# Side-chain swaps at the interface of a nanobody and YhcF

The starting design is a 121-residue nanobody modelled against YhcF, a GntR-family transcriptional regulator from Faecalicoccus. All structures and outcomes here are computed: plausible predictions, untested by experiment.

Target sequence: MNNPFSNERPIYLQIVDRIKVKIITKEYRPGDKLPSVREMASLMQVNPNTMQRAFSILESEELVRSHRTSGRYVDLDEEKIAKLRKDLAREQTTAFLGSMEQMGFTMDEILEELEKLREEK

Starting nanobody: QVQLVESGGGLVQAGGSLRLSCAASGFTSGIFAMAWYRQAPGKEREWVAAILVLSGKTRYADSVKGRFTISRDNAKNTVYLQMNSLKPEDTAVYYCNVVSLSAILGPQNYWGQGTQVTVSA

Folding the sequences together gives this model.
């Protein structure tokens, strides 16, 4: 149930973030084999070159490791996954609050709006 | 695909009025906030007005307070900017911005392609 990619950032960086979330939420577990470049590009409806750039970044950040010709695997232990979760949450929260404050909303107004969102369900 | 389509721009004499609209489509997650930004030649993009979707609370940049009104039509998922008492300083490309909030992916920002507003002396 994801929205399409934002036009604010390069698509390959957004793919990196989505794969990080899949690791954090245990959709991809340590040692799991990821779909191939072509399979993932089809699933995410992006061209293979964009998908390859995203995988290269995940490898350079040591979240994913290649094994010769057998594919790419999630290369994190639970401690590193916990750190990834904390870092990503902090980054996203900071960016969100900054964006809202740039729009002139106070912290109290933002919190009230979030409370309304929570109460609707 | 997410689409933000701005319309209503044009050429107007100082003191005149224009109404911009932005039709948002393709969102699968709820829209949290909608805003208008503008960018004059050689300047950084600046925030103009914003509205929170649930509370309906609005905020305006000091330069447009009392002259501009942001509003939203929930049924059409459309945001409007009524611009009155226009000044040459209001000349810019006006961009629609949508902030969506996904429980899984967090906040995402989306931008329209912009509509030109030109205010002649």
């Amino acid at each position: 149930m994801n929205n399409p990619f934002s036009n604010e950032r390069p698509i390959y960086l957004q793919i990196v973030d989505r794969i990080k979330v899949k690791i954090i939420t245990k959709e991809y577990r340590p040692g799991d084999k990821l779909p191939s470049v072509r399979e993932m590009a089809s699933l995410m409806q992006v061209n293979p070159n964009t998908m390859q750039r995203a995988f290269s970044i995940l490898e350079s950040e040591e979240l994913v490791r290649s094994h010769r010709t057998s594919g790419r695997y999630v290369d994190l232990d639970e401690e590193k996954i916990a750190k990834l979760r904390k870092d990503l949450a902090r980054e996203q929260t900071t960016a969100f609050l900054g964006s809202m404050e740039q729009m002139g909303f106070t912290m109290d107004e933002i919190l009230e709006e979030l409370e309304k969102l929570r109460e609707e369900k | 695909q997410v689409q933000l389509v701005e319309s209503g721009g044009g050429l107007v004499q100082a003191g005149g009025s224009l109404r911009l609209s932005c039709a948002a489509s393709g969102f699968t997650s709820g829209i949290f906030a909608m805003a208008w930004y503008r960018q004059a030649p050689g300047k950084e993009r600046e925030w103009v007005a914003a509205i929170l979707v649930l509370s309906g609370k609005t905020r305006y940049a000091d330069s447009v307070k009392g002259r501009f009104t942001i509003s939203r039509d929930n049924a059409k998922n459309t945001v409007y900017l009524q611009m009155n008492s226009l000044k040459p300083e209001d000349t810019a490309v006006y961009y629609c911005n949508v902030v969506s909030l996904s429980a899984i992916l967090g906040p995402q920002n989306y931008w329209g392609q912009g509509t030109q507003v030109t205010v002649s002396a």

Numbering is sequential along each chain, with no antibody scheme. The nanobody's CDR1, CDR2 and nearby framework cover the target's C-terminal helices and their connecting loop, including hydrophobic F96, M100, M103 and F105 and acidic E109 and E113. CDR3 also meets target F96 and, with CDR1, contacts the polar N-terminal loop between N3 and E8. Every swap is in the nanobody, and each mutant is compared with the parent sequence, the best design up to that point.

## 1. A50R and G106A

A50 in CDR2 lies against target M103 and F105, while G106 in CDR3 grazes target Q92. This mutant is predicted to bind far worse and is discarded. The model finds no reliable pose for it. A long, charged arginine probably fits poorly in alanine's hydrophobic niche, although losing glycine's flexibility could also matter.

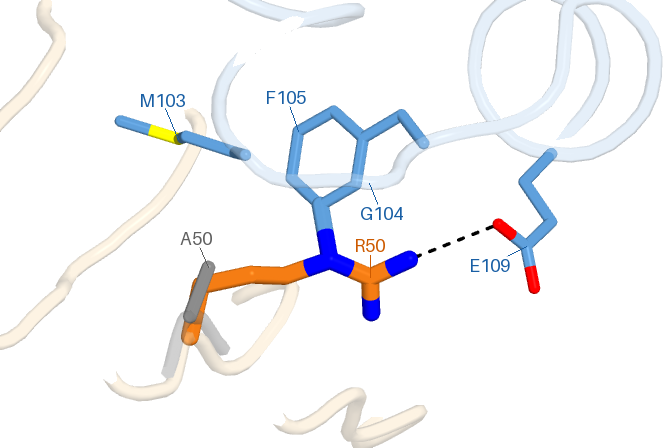
A50R beside target M103, G104, F105 and E109, with the old side chain gray, the new one orange and target residues blue. Dashes in these pictures mark polar contacts in a single prediction; the text goes by what most predictions agree on, which may be fewer bonds.

## 2. I104S and L105F

In CDR3, I104 brushes target V21, and L105 rests on target R18 while its backbone hydrogen-bonds to Q92. Predicted affinity is about level, so the parent sequence stays. The serine hydrogen-bonds to target N2 and the phenylalanine moves to V21, perhaps exchanging old contacts for others of similar worth.

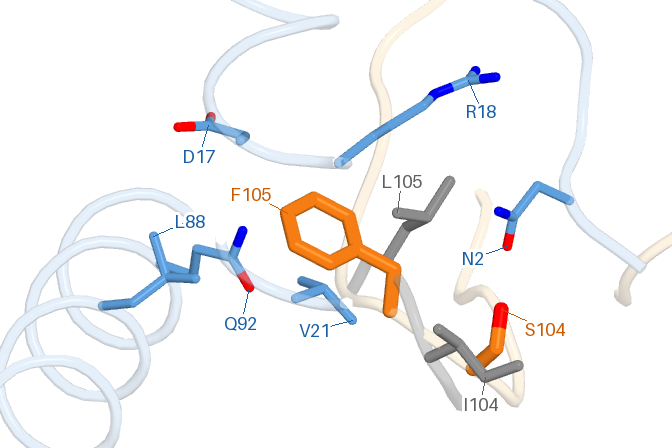
I104S and L105F among target N2, R18, V21 and Q92.

## 3. S100D and L105F

The same swap of L105, from its place by target R18 and Q92, is paired with one at CDR3's S100, which skims target N3. The modelled interface is essentially no better or worse, and neither swap is kept. The aspartate finds no lasting partner. The phenylalanine preserves leucine's contacts and adds target N3, while binder T28 loses a hydrogen bond to N3. Extra hydrophobic bulk at 105 seems to offer little.

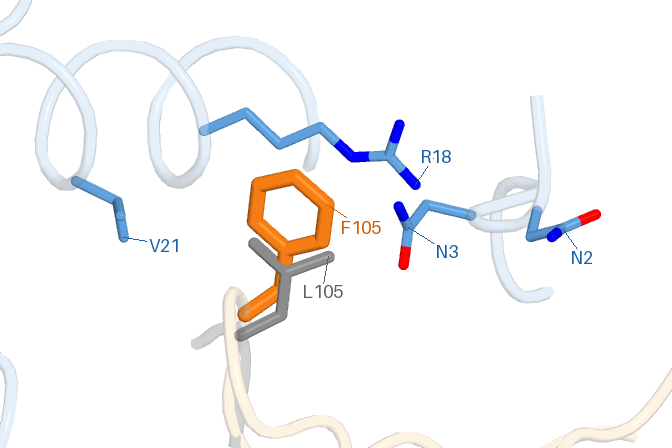
L105F near target N2, N3, R18 and V21.

## 4. A33I and L52M

A33 in CDR1 touches target M100, and L52 in CDR2 sits against target F105 and E113. Together the swaps are computed to be unfavorable and are dropped. Isoleucine adds target F105, and methionine reaches E109 and I110, but the pose shifts, separating binder V2 from target P4 and binder A35 from target M103. The new side chains may make their contacts by displacing the nanobody.

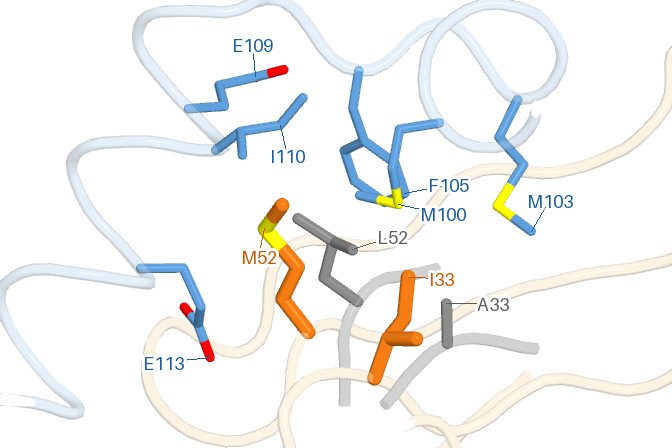
A33I and L52M with target M100, F105, E109, I110 and E113.

## 5. L105E and N109K

L105 contacts target R18 and Q92. N109, also in CDR3, lies against target E8 and bonds to S6 through its backbone. Predicted affinity rises, and this mutant becomes the parent sequence. The glutamate turns toward target N2 and N3, hydrogen-bonding to the latter. The lysine keeps the backbone bond and forms a salt bridge with E8. Both plausibly suit this polar loop, though their shares of the gain cannot be separated.

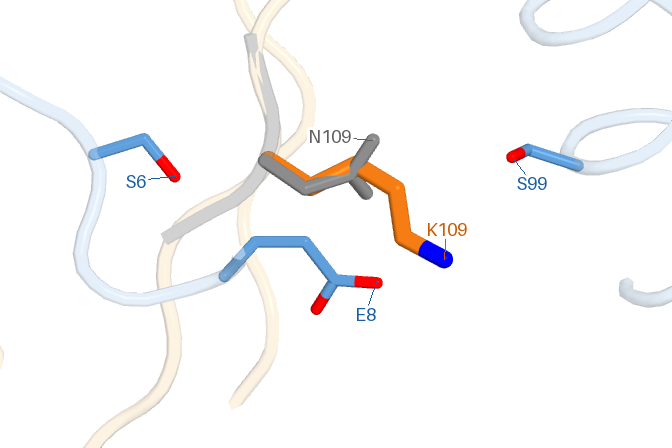
N109K next to target S6, E8 and S99.

## 6. V99D and L101F

Both CDR3 residues touch target F96, and V99 also meets M100. The modelled interface deteriorates, so the parent sequence is retained. Phenylalanine extends to target L114 and L117, but aspartate loses F96, and binder K109 loses its salt bridge. A likely cost is placing a carboxylate against a hydrophobic surface that cannot replace its water.

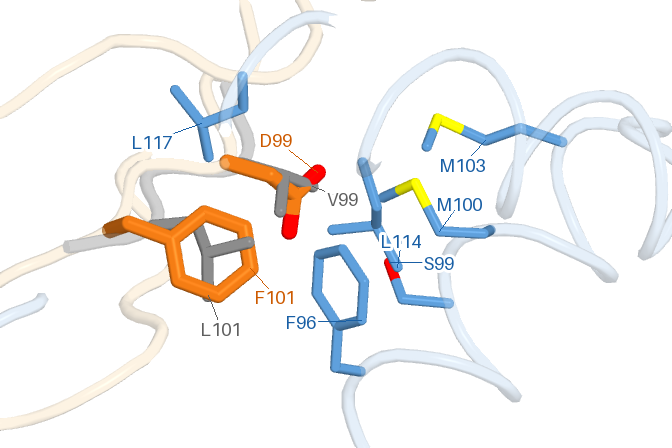
V99D and L101F facing target F96, M100, L114 and L117.

## 7. L54P and Q108E

L54 in CDR2 spans target E113, K116, L117 and E120, with a backbone hydrogen bond to E113. Q108 in CDR3 only grazes target S6 and Q14. The pair is expected to make little difference and is set aside. Proline, lacking an amide hydrogen, loses the bond and touches only E113, and binder V53's bond to E113 also goes. A new salt bridge from the glutamate to target R9 may compensate.

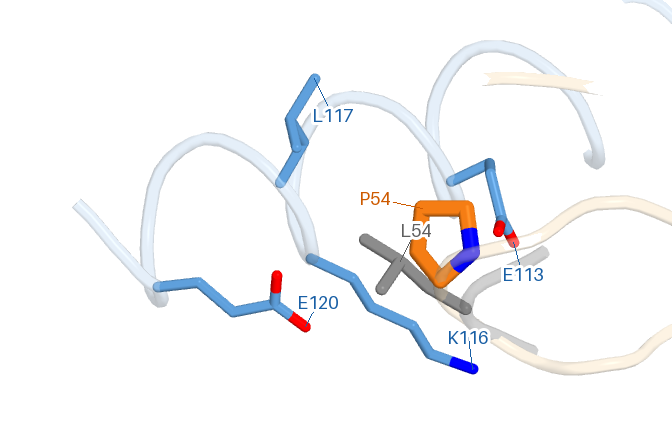
L54P alongside target E113, K116, L117 and E120.

## 8. L52A and K109Y

L52 lies against target F105 and E113, while K109 bonds to target S6 and pairs with E8. Predicted binding hardly moves, and the parent sequence stands. Alanine retains both of leucine's partners. Tyrosine gives up the salt bridge but keeps the S6 backbone bond, touches target S99 and hydrogen-bonds to the backbone of F96, possibly an even trade.

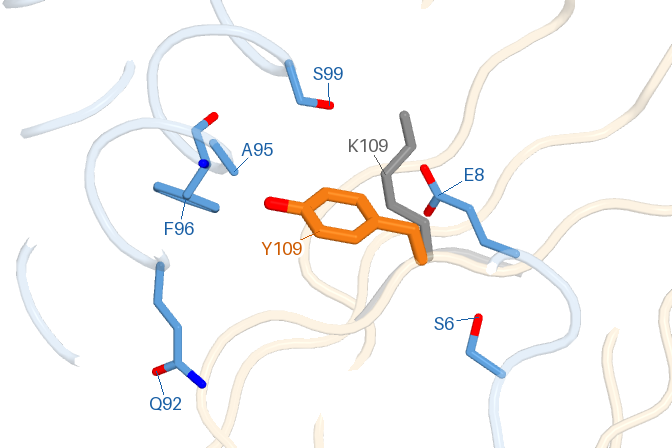
K109Y amid target S6, E8, F96 and S99.

## 9. T28I and I104L

T28 in CDR1 hydrogen-bonds to target N3, whereas I104 has only slight contact with target N2. The mutant is predicted to bind better, and both swaps are carried forward. Isoleucine at 28 forfeits the hydrogen bonds, but leucine at 104 settles against target M1 and N2. Binder E105 gains a bond to N2, and binder Y110 contacts target P4. A better-seated N-terminus may outweigh the loss.

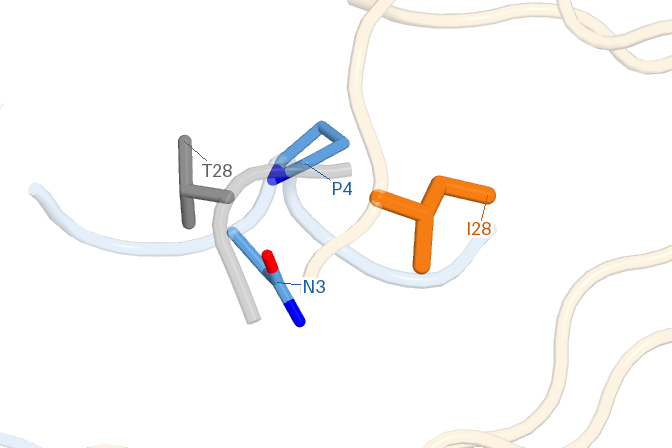
T28I near target N3 and P4, with the old binder overlaid on the new pose.

## 10. V99L and P107Q

V99 covers target F96 and M100, and P107, also in CDR3, rests on target Q92 and F96. The modelled interface improves, making this the new parent sequence. Leucine keeps valine's hydrophobic partners. Glutamine stays against F96 while hydrogen-bonding to target S99 and the backbone of A95, bonds that proline cannot donate. Binder E105 also leaves target N3 and forms a salt bridge with R18. The added polar links and a fuller fit at 99 could each contribute.

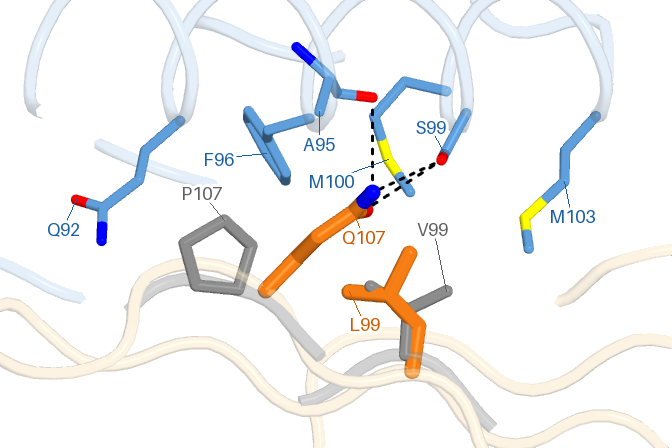
V99L and P107Q against target A95, F96, S99 and M100.

## 11. L52F and R59K

In CDR2, L52 touches target F105 and E113, and R59 lies across target G104 and F105, forming a salt bridge with E109. These swaps are computed to be roughly neutral and are not adopted. Lysine preserves the bridge. Phenylalanine adds target M100, E109 and I110, but binder V53 loses its bond to E113 and binder L99 leaves target F96, which may cancel any benefit.

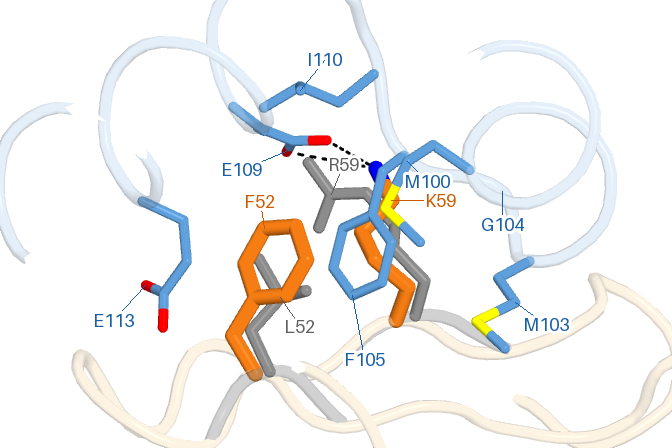
L52F and R59K with target M100, G104, F105, E109 and E113.

## 12. S29K and S55T

S29 in CDR1 bonds to target N3 through its backbone. S55 in CDR2 hydrogen-bonds to target E113 and touches K116. With predicted affinity nearly unchanged, the parent sequence remains. Lysine keeps the backbone bond, and threonine keeps serine's contacts while adding target E112, presumably because it offers a similar hydroxyl.

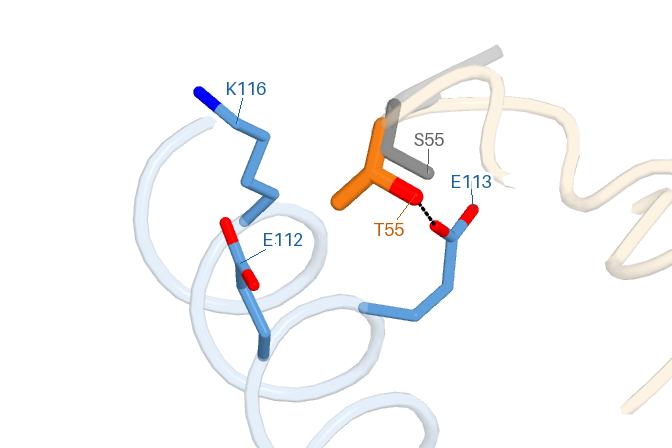
S55T beside target E112, E113 and K116.

## 13. F32G and S55D

F32 in CDR1 nestles among target F96, M100, E113, L114 and L117, while S55 bonds to E113. Predicted affinity falls sharply, and the mutant is rejected. Glycine makes no stable contact, probably leaving a hydrophobic cavity. Aspartate pairs with target K116 but puts a negative charge beside E113, and the CDR2 backbone bonds to E113 disappear. Either swap could be costly.

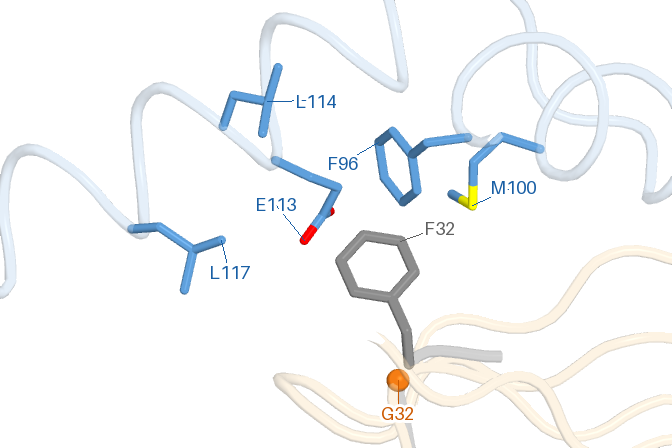
F32G among target F96, M100, E113, L114 and L117.

## 14. S29N and N97D

S29 has its backbone bond to target N3, and N97, at the base of CDR3, only skims target M103. The pair is expected to hurt greatly and is not kept. Asparagine at 29 loses hold of the target, binder V2 leaves target P4, and aspartate remains at the edge of M103. A poorly solvated charge at 97 might be responsible, but the contacts do not explain so large a drop.

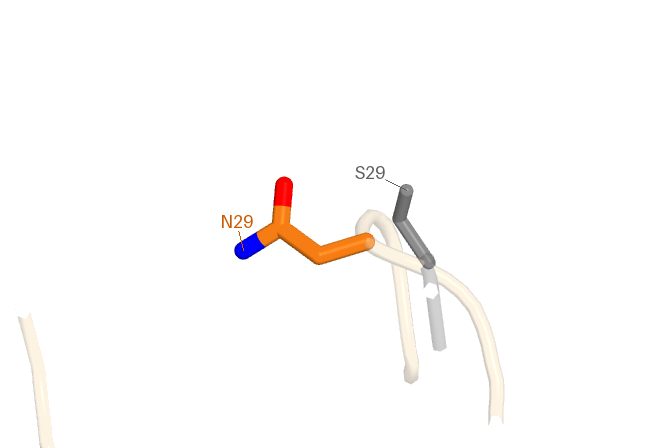
S29N, with the old binder overlaid on the new pose and no target residue close enough to draw.

## 15. F32L and K109Y

F32 fills the site around target F96, M100 and L114, and K109 bonds to target S6, E8 and S99. The modelled interface deteriorates severely, leaving the parent sequence in place. Leucine reaches only F96 and E113. Tyrosine loses the salt bridge, and binder Q107 parts from target A95. Because K109Y was tolerated in mutant 8, the missing ring at 32 is the likelier cause, although that mutant had a different parent and companion swap.

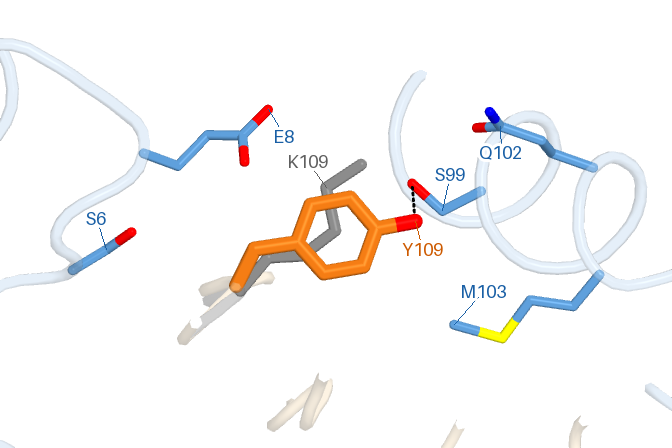
K109Y near target S6, E8, S99 and M103.

## 16. S29Q and Y110Q

S29 bonds to target N3, while Y110 in CDR3 rests on target S6 and hydrogen-bonds to the backbone of P4. This combination is computed to be strongly unfavorable and is discarded. Neither glutamine engages the target firmly, and binder V2 and E105 lose their links to target P4 and N2, respectively. The grip on the N-terminal loop appears to loosen. Size at 29 is an unlikely explanation, since lysine was tolerated there.

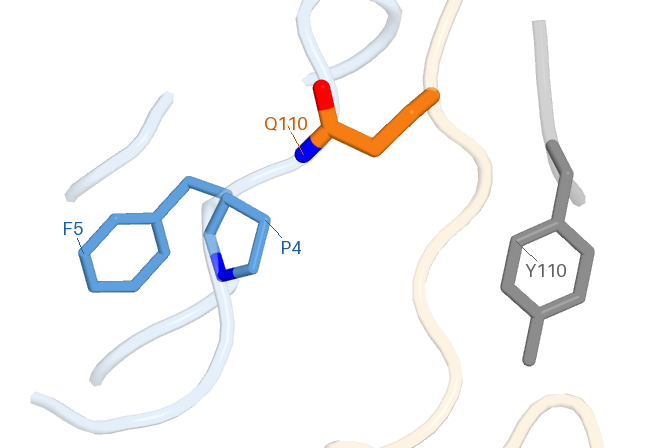
Y110Q near target P4 and F5, with the old binder overlaid on the new pose.

## 17. L54V and S55D

L54 and S55 both bond to target E113 and touch K116, and L54 extends to L117 and E120. The mutant is predicted to bind about as well as the parent sequence, which is kept. Valine retains only K116 and E120. Aspartate again sits near E113 and pairs with K116, while binder K57 gains a salt bridge to E113, perhaps offsetting the repulsion. This tolerance of S55D points to F32G as the main cost in mutant 13.

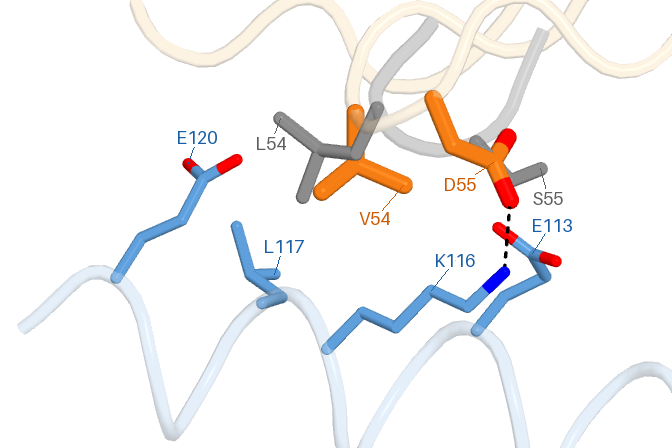
L54V and S55D along target E113, K116, L117 and E120.

## The resulting design

The best design is mutant 10, which carries T28I, V99L, I104L, L105E, P107Q and N109K. Its interface is modelled with confidence, and it is predicted to bind far better than the starting nanobody.

Final sequence: QVQLVESGGGLVQAGGSLRLSCAASGFISGIFAMAWYRQAPGKEREWVAAILVLSGKTRYADSVKGRFTISRDNAKNTVYLQMNSLKPEDTAVYYCNVLSLSALEGQQKYWGQGTQVTVSA

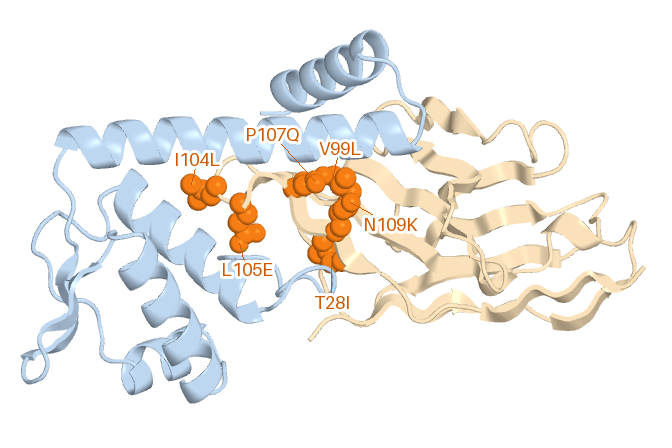
The whole final complex, with the target pale blue, the binder pale orange and side chains that differ from the start as orange spheres.

## What the target wants from a binder

The predictions favor a hydrophobic center with polar partners around it, though paired swaps make each assignment an inference. Target F96, M100, L114 and L117 seem to need a large ring at binder 32, supported by leucines at 99 and 101. Alanines at 33 and 50 suit the close approach around target M100, M103 and F105.

At the margins, the favored CDR3 places L104 against target V21, E105 by target N2 and R18, Q107 by target A95 and S99, and K109 by target E8. Binder S29, Y110 and W111 hold the N-terminal loop. In CDR2, K57 and R59 complement target E109, and residues 53 to 55 bond to target E113, although 52, 54 and 55 tolerate considerable variation.

The predictions argue against shrinking binder F32, crowding positions 33 and 50, putting charge at 50, 97 or 99, and giving up the contacts of S29 and Y110. Extra contacts alone are a poor guide, since several mutants gain them while losing others and show no predicted benefit.